Target, sulfurtransferase TusE from Yersinia pestis: MLEFEGRIIDTDAQGYLKNSTDWSEALAPVLAEQEGITLTEPHWEVVRFVRAFYQEFNTSPAIRMLVKAMAQKYGEEKGNSRYLYRLFPKGPAKQATKIAGLPKPVKCI

Starting binder, a nanobody: EVQLVESGGGLVQPGGSLRLSCAASGFTSLFFSYIGWVRRAPGKGEELVARLVPILGKTYYADSVKGRFTISADISKNTAYLQMNSLRVEDTAVYYCARRRGRILGGPTEEIWGQGTLVTVSS

Co-folded model of the target and the binder:
């Protein structure tokens, strides 16, 4: 759980929101701070992309999906593991999804 | 500009099998696309035969082909397939591969089509 604007936001033990409707752009920096990240425009680009990904496909992207999708949309300069790990050092798929207020990424079968 | 090239059509007897291929060229992976096979028979309109959403693993089949046809994709080769088994005379048509870009990728979302490959099922 975390406190935000005088409200209690329900999170799991790993920091994922339990209710995706609690998410707002005002909450995202607070979630990022818990991950040790100060959001910059490059971070926001990824966070917003992950949210759009979920809205279209109804699933949070795993790392291989995220890399491929980012490469397809923004080119290989931004669609590679080195770039994404620089922005999200503890795991781009996990951290971006958590900051985006989305369910934990499902492993690919 | 993305191109779709179908192949694998031909003449086959009833009960036979064919495998159609749809090779996609360009920068867009089929993984983030909605892929379909559409057929046109003489005197008939278009029929969506099968659809695949690779990222979701979801498929659709027309009732007329369910259990006989299988849509699949090999993402590493950027190629989609339609395996057609137990073919019938009424399956005779020109088969088109159709692809729509996922909206998350931006850009045009209109469906693009290949040139078609003829399948003739005849004794």
């Amino acid at each position: 759980m975390l406190e935000f604007e005088g409200r209690i936001i329900d999170t799991d033990a790993q920091g994922y929101l339990k209710n995706s409707t609690d998410w707002s752009e005002a909450l995202a920096p607070v979630l990022a701070e818990q991950e040790g990240i100060t959001l910059t425009e490059p971070h926001w680009e990824v966070v917003r992309f992950v949210r759009a990904f979920y809205q279209e496909f109804n699933t949070s992207p795993a790392i291989r999906m995220l890399v491929k999708a980012m490469a397809q949309k923004y080119g290989e300069e931004k669609g590679n593991s080195r770039y994404l790990y620089r922005l999200f050092p503890k795991g781009p798929a996990k951290q971006a999804t958590k900051i985006a207020g989305l369910p934990k990424p499902v492993k690919c079968i | 500009e993305v191109q779709l090239v179908e192949s694998g059509g031909g003449l086959v007897q009833p009960g036979g099998s064919l495998r159609l291929s749809c090779a996609a060229s360009g920068f867009t992976s089929l993984f983030f696309s909605y892929i379909g096979w559409v057929r046109r028979a003489p005197g008939k309109g278009e029929e969506l035969v099968a659809r695949l959403v690779p990222i979701l693993g979801k498929t659709y089949y027309a009732d007329s082909v369910k259990g006989r046809f299988t849509i699949s994709a090999d993402i590493s080769k950027n190629t989609a397939y339609l395996q057609m088994n137990s073919l019938r005379v009424e399956d005779t048509a020109v088969y088109y591969c159709a692809r729509r870009r996922g909206r998350i990728l931006g850009g045009p979302t209109e469906e693009i089509w290949g040139q078609g490959t003829l399948v003739t099922v005849s004794s």

The site is largely helical. Target F49, A52, F53, F57 and M65 form a hydrophobic patch beside the acidic E56, with K68, A69, Q72 and K73 nearby. All three nanobody CDR loops make contact. Numbering is sequential along each chain, with no antibody scheme.

All structures and binding changes here are computed predictions, not measurements.

## Design 1: G102F and I104L

Problem: In CDR3, binder G102 grazes target E56. Binder I104 rests on target F49, A52, F53 and F57, with backbone hydrogen bonds to E56 and K73. Do G102F and I104L together reduce predicted affinity?

Solution: No, predicted affinity increases, and this becomes the current lead. F102 packs against target E56 and F57, while L104 keeps the old contacts and adds packing on E56. Elsewhere, binder L56 and L105 gain contacts as F32 and I55 lose some. The added ring plausibly buries more surface, but this comparison cannot separate the two mutations.

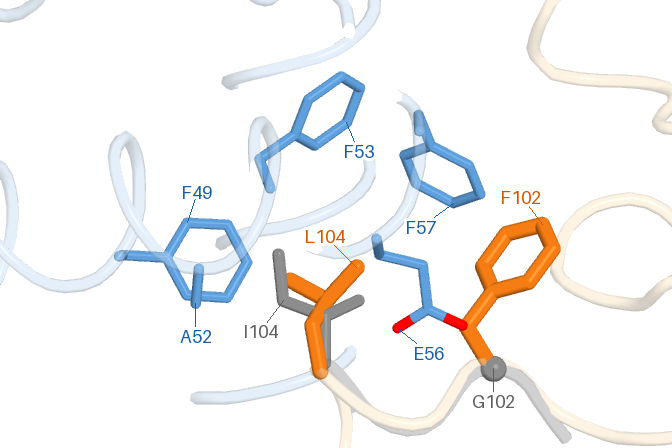
G102F and I104L, with old side chains gray, new ones orange, and target F49, A52, F53, E56 and F57 blue. Only one of the repeated predictions is pictured each time, with dashes for its possible hydrogen bonds; the description keeps to bonds found in a majority of the models.

## Design 2: Y34M

Problem: Binder Y34, in CDR1, hydrogen-bonds to target E56 and lies against E56 and F57. Is Y34M beneficial, detrimental or neutral?

Solution: Detrimental, by prediction, so the lead stands. M34 finds no lasting contact, and the binder docks differently. Methionine lacks both the ring and the hydroxyl, which probably help position the binder.

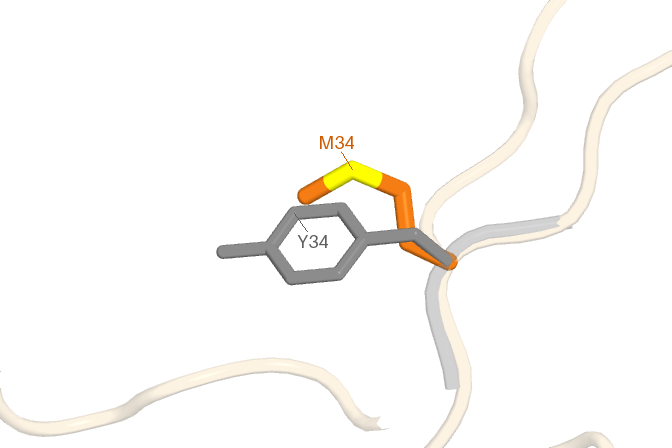
Y34M, with the old binder overlaid on the new pose and no target residue near enough to draw.

## Design 3: L105D

Problem: Binder L105, in CDR3, lies against target Q72 and K73. Gain, loss or no change from L105D?

Solution: No real change is predicted, and L105 stays. D105 forms a salt bridge with target K73, and CDR1 gains contacts with target A69 and Q72. However, binder F32 leaves target K68, and binder R103 and L104 lose their backbone hydrogen bonds to target E56. These changes may cancel.

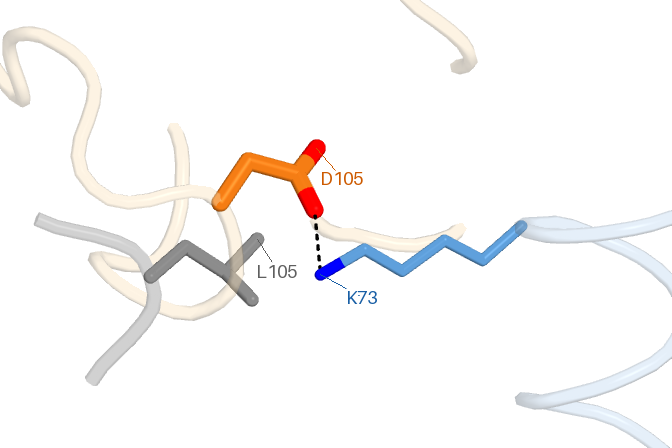
L105D beside target K73, with the old binder overlaid on the new pose.

## Design 4: L105K

Problem: L105K puts a positive charge in place of the same leucine, next to target Q72 and K73. Is this variant likely to gain or lose affinity?

Solution: Likely neither; predicted affinity holds, and the lead is unchanged. The pose shifts, leaving binder K105 near the like charge of target K107. The contacts do not explain why this is tolerated.

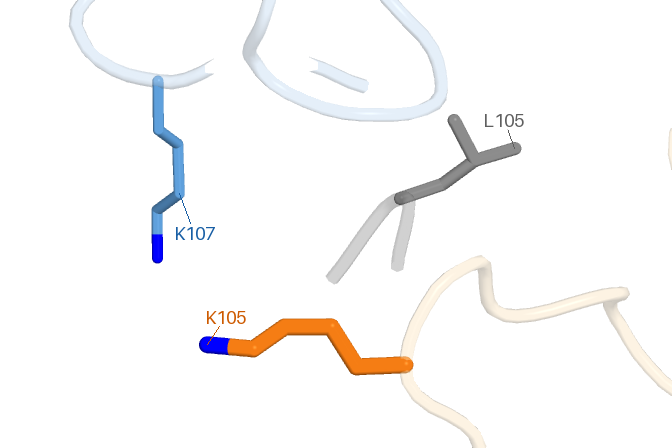
L105K beside target K107, with the old binder overlaid on the new pose.

## Design 5: F102K

Problem: Binder F102, in CDR3, covers target E56 and F57. Would the F102K variant bind more weakly than the current lead, or more strongly?

Solution: Much more weakly, by prediction, so F102 stays. No reliable binding arrangement emerges. Lysine could in principle pair with target E56, but a flexible, charged chain seems a poor substitute for a ring against F57.

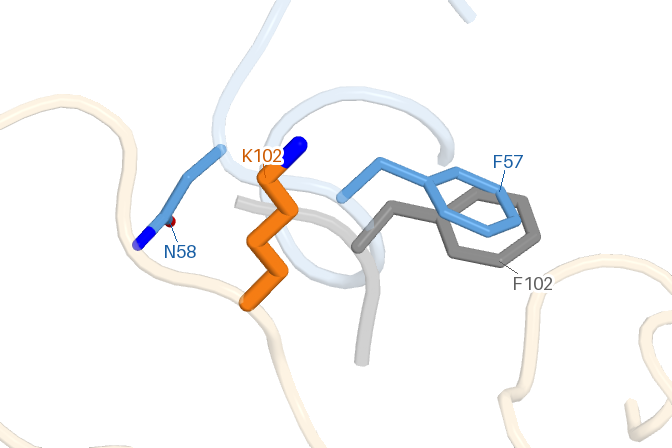
F102K near target F57 and N58, with the old binder overlaid on the new pose.

## Design 6: I55V

Problem: Binder I55, in CDR2, touches target M65. What is the likely effect of I55V?

Solution: A large loss in predicted binding, and the mutation is dropped. The binder can no longer be placed with confidence. Valine is just one carbon smaller, which suggests that this position needs enough reach to meet the hydrophobic patch.

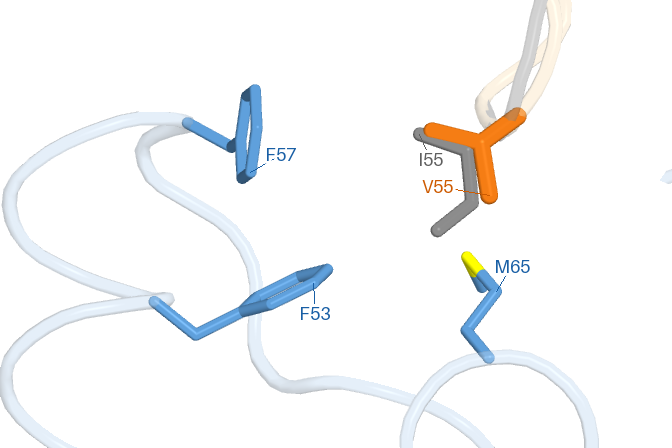
I55V with target F53, F57 and M65.

## Design 7: L56M

Problem: Binder L56, in CDR2, sits against target F53, F57 and M65. Does L56M reduce affinity?

Solution: No, predicted affinity seems steady, and L56 stays. M56 keeps target F53 and F57 but trades M65 for T59. Binder K58 gains a hydrogen bond to the target F57 backbone, while binder I55 loses target M65. Another hydrophobic chain apparently covers the two rings about as well.

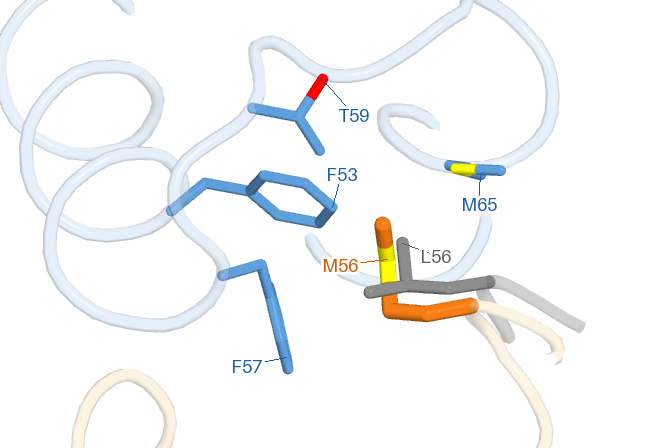
L56M with target F53, F57, T59 and M65.

## Design 8: L104I

Problem: Binder L104, in CDR3, nestles among target F49, A52, F53, E56 and F57. Choose one label for the reversion L104I: beneficial, detrimental or neutral.

Solution: Slightly detrimental in the prediction, so L104 stays. Isoleucine keeps the backbone hydrogen bonds but loses target F57, and binder I55 loses target M65. This isolates a small benefit of leucine alongside F102, perhaps because branching farther from the backbone fits better.

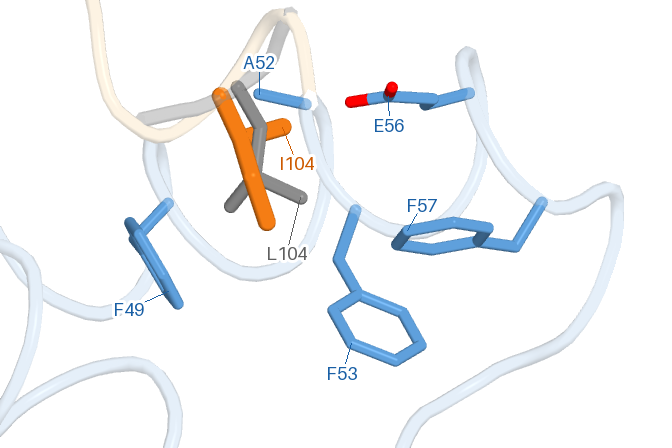
L104I with target F49, A52, F53, E56 and F57.

## Design 9: F31W

Problem: Binder F31, in CDR1, leans on target K68. Gain, loss or no change from F31W?

Solution: A large predicted loss, so F31 stays. W31 still touches target K68, and binder R100 gains a salt bridge with target E56. Yet binder I55, L104 and L105 lose packing on target M65, E56 and K73, respectively. The bulkier ring may unsettle the other loops.

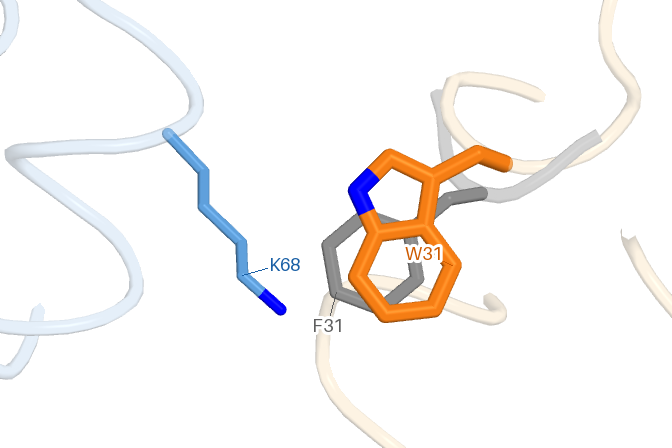
F31W with target K68.

## Design 10: L56V and R103S

Problem: Binder L56 touches target F53, F57 and M65, while R103, in CDR3, makes a backbone hydrogen bond to target E56. Assess whether L56V with R103S is likely to gain or lose affinity.

Solution: Likely neither; modelled affinity holds, and neither mutation is kept. V56 trades target M65 for T59, binder I55 and K58 gain contacts, and binder L104 loses target A52. S103 preserves the hydrogen bond, presumably because a backbone interaction asks little of the side chain.

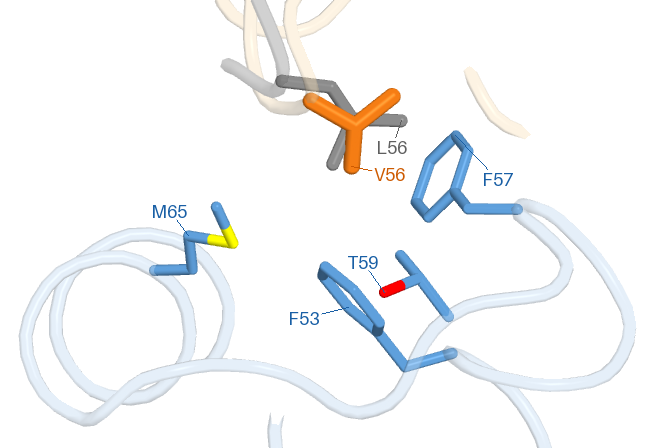
L56V with target F53, F57, T59 and M65.

## Design 11: Y34E and L56I

Problem: Binder Y34 hydrogen-bonds to target E56, and binder L56 covers target F53, F57 and M65. Would Y34E with L56I bind more weakly than the current lead, or more strongly?

Solution: Slightly more weakly, by prediction, so both are dropped. I56 keeps leucine's partners, but E34 puts a negative charge beside target E56, and binder L104 loses some packing. A new salt bridge from binder R100 to target E56 may soften the repulsion. Neither mutation can be blamed alone.

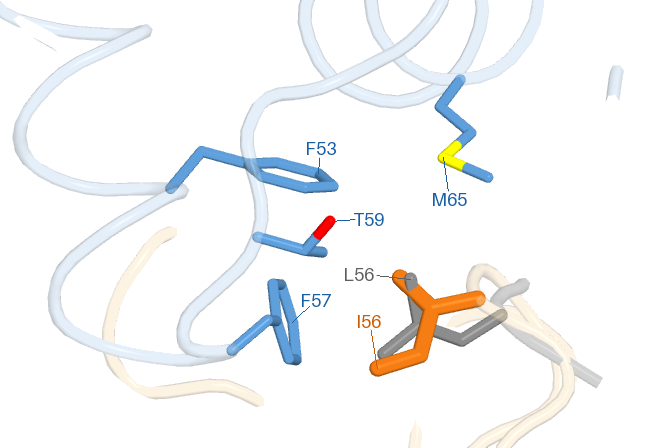
L56I with target F53, F57, T59 and M65.

## Design 12: V53F and G106E

Problem: Binder V53, in CDR2, contacts target F57, and G106, in CDR3, just brushes target K73. What is the likely effect of V53F with G106E?

Solution: A large loss in computed binding, and the lead stands. There is no trustworthy pose to inspect. The ring may crowd target F57, or losing glycine may strain CDR3, but the cause is unresolved.

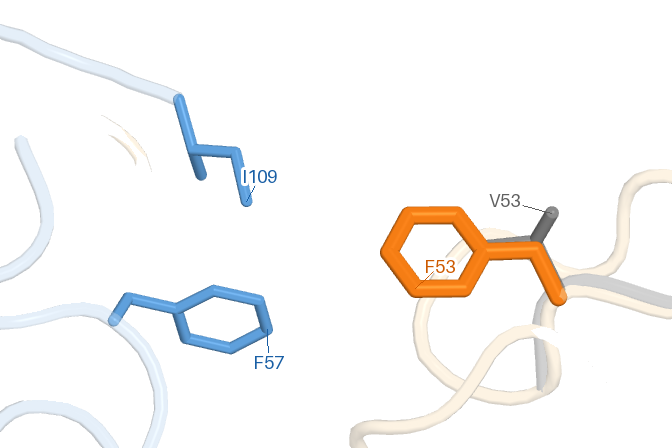
V53F near target F57 and I109, with the old binder overlaid on the new pose.

## Design 13: K58R

Problem: Binder K58, in CDR2, scarcely reaches target F57. Does K58R reduce affinity?

Solution: No, predicted affinity increases, and K58R joins the lead. R58 hydrogen-bonds to the target F57 backbone, which may suit arginine's longer reach and multiple donors. Lysine makes such a bond in designs 7 and 10 without a net gain, so the bond's presence may not be the whole explanation.

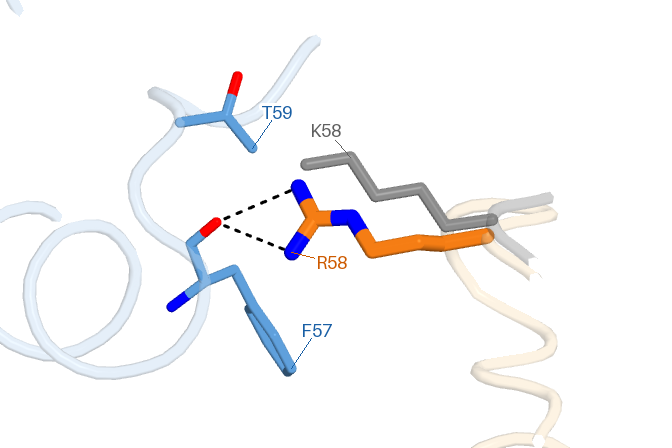
K58R with target F57 and T59.

## Design 14: I55L

Problem: Binder I55 still rests on target M65. Is I55L beneficial, detrimental or neutral?

Solution: Beneficial, by prediction, and it is carried forward. L55 reaches target F53 as well as M65, although binder V53 loses target F57. Given the valine result, both size and shape seem to matter, with leucine placing its bulk farther into the patch.

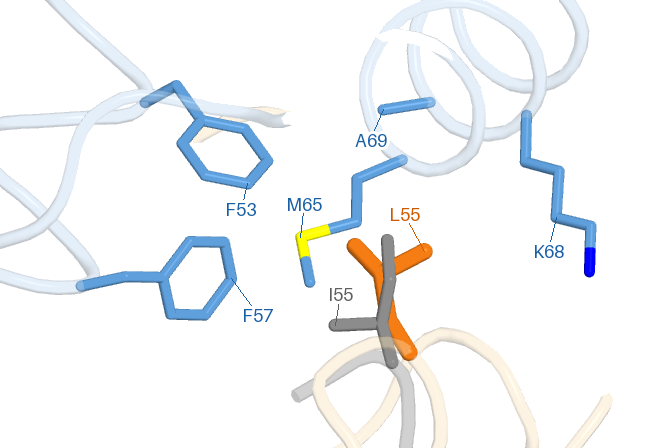
I55L with target F53, F57, M65, K68 and A69.

## Design 15: L105N

Problem: Binder L105 packs against target Q72 and K73 and now has a backbone hydrogen bond to K73. Gain, loss or no change from L105N?

Solution: A large predicted loss, so L105 stays. N105 holds no stable contact, and the pose changes. Aspartate and lysine are tolerated on an earlier lead, so polarity alone is no explanation. The current lead may depend more on this leucine.

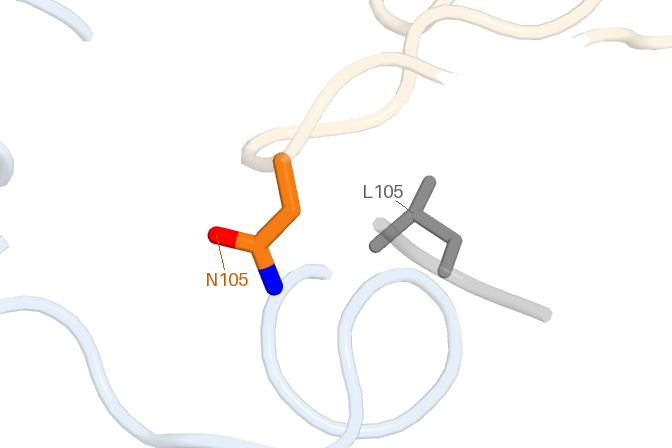
L105N, with the old binder overlaid on the new pose and no target residue near enough to draw.

## Design 16: R100Y

Problem: Binder R100, in CDR3, has only a glancing contact with target E56. Is the R100Y variant likely to gain or lose affinity?

Solution: It is predicted to lose affinity, and R100 stays. Y100 makes no persistent contact with the target. Arginine's positive charge may help near target E56 even without close packing.

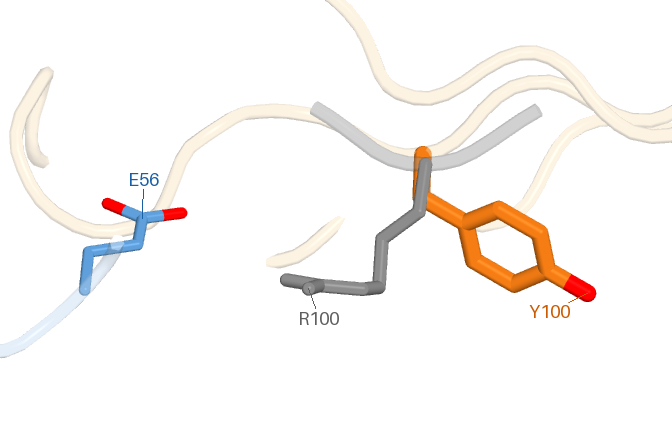
R100Y with target E56.

## Design 17: R101H

Problem: Binder R101, in CDR3, also skims target E56. Would the R101H variant bind more weakly than the current lead, or more strongly?

Solution: Probably neither; predicted binding is roughly equal, and R101 stays. H101 remains marginal to target E56, while binder L105 gains contact with target F49. Position 101 seems to contribute little directly.

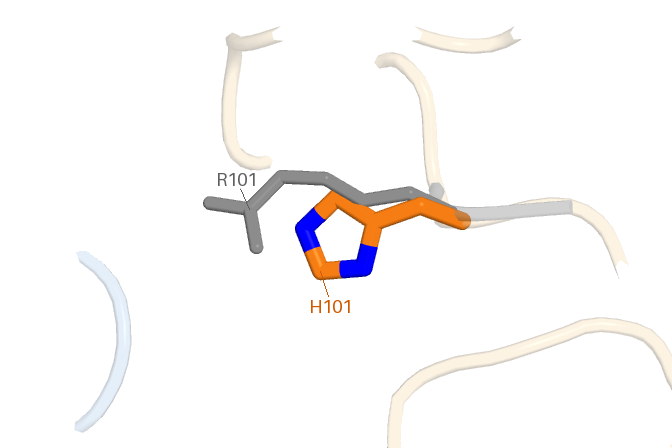
R101H, with no target residue near enough to draw.

## What this target wants

The best design is design 14, which carries I55L, K58R, G102F and I104L: EVQLVESGGGLVQPGGSLRLSCAASGFTSLFFSYIGWVRRAPGKGEELVARLVPLLGRTYYADSVKGRFTISADISKNTAYLQMNSLRVEDTAVYYCARRRFRLLGGPTEEIWGQGTLVTVSS

Its interface is modelled with confidence, and its predicted binding is far better than the starting binder's.

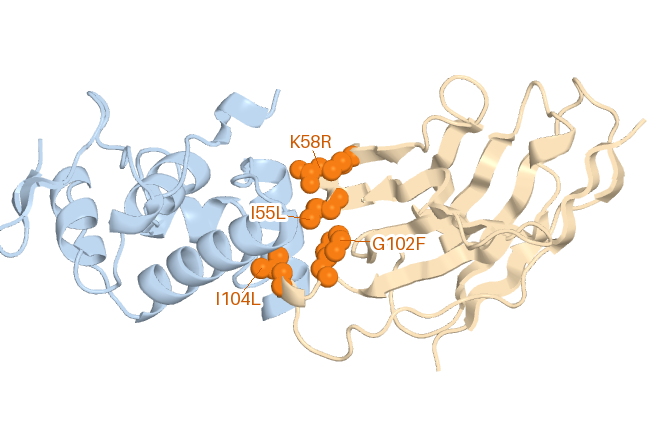
The final complex, with the target pale blue, the binder pale orange and the mutated side chains as orange spheres.

The predictions favor well-fitted hydrophobic cover for target F49, A52, F53, F57 and M65: leucines at binder positions 55 and 104, phenylalanine at 102, and a hydrophobic chain at the more forgiving 56. Around target E56, they favor binder Y34, R100 and backbone hydrogen bonds from 103 and 104. Binder R58 holds the target F57 backbone, while binder F31, F32 and L105 cover the stretch containing target K68, Q72 and K73.

The predictions disfavor shortening binder residue 55, enlarging 31, replacing Y34, or placing tyrosine at 100, lysine at 102 or asparagine at 105. They also disfavor V53F combined with G106E. A new salt bridge brings no predicted gain here when packing or backbone hydrogen bonds are lost with it.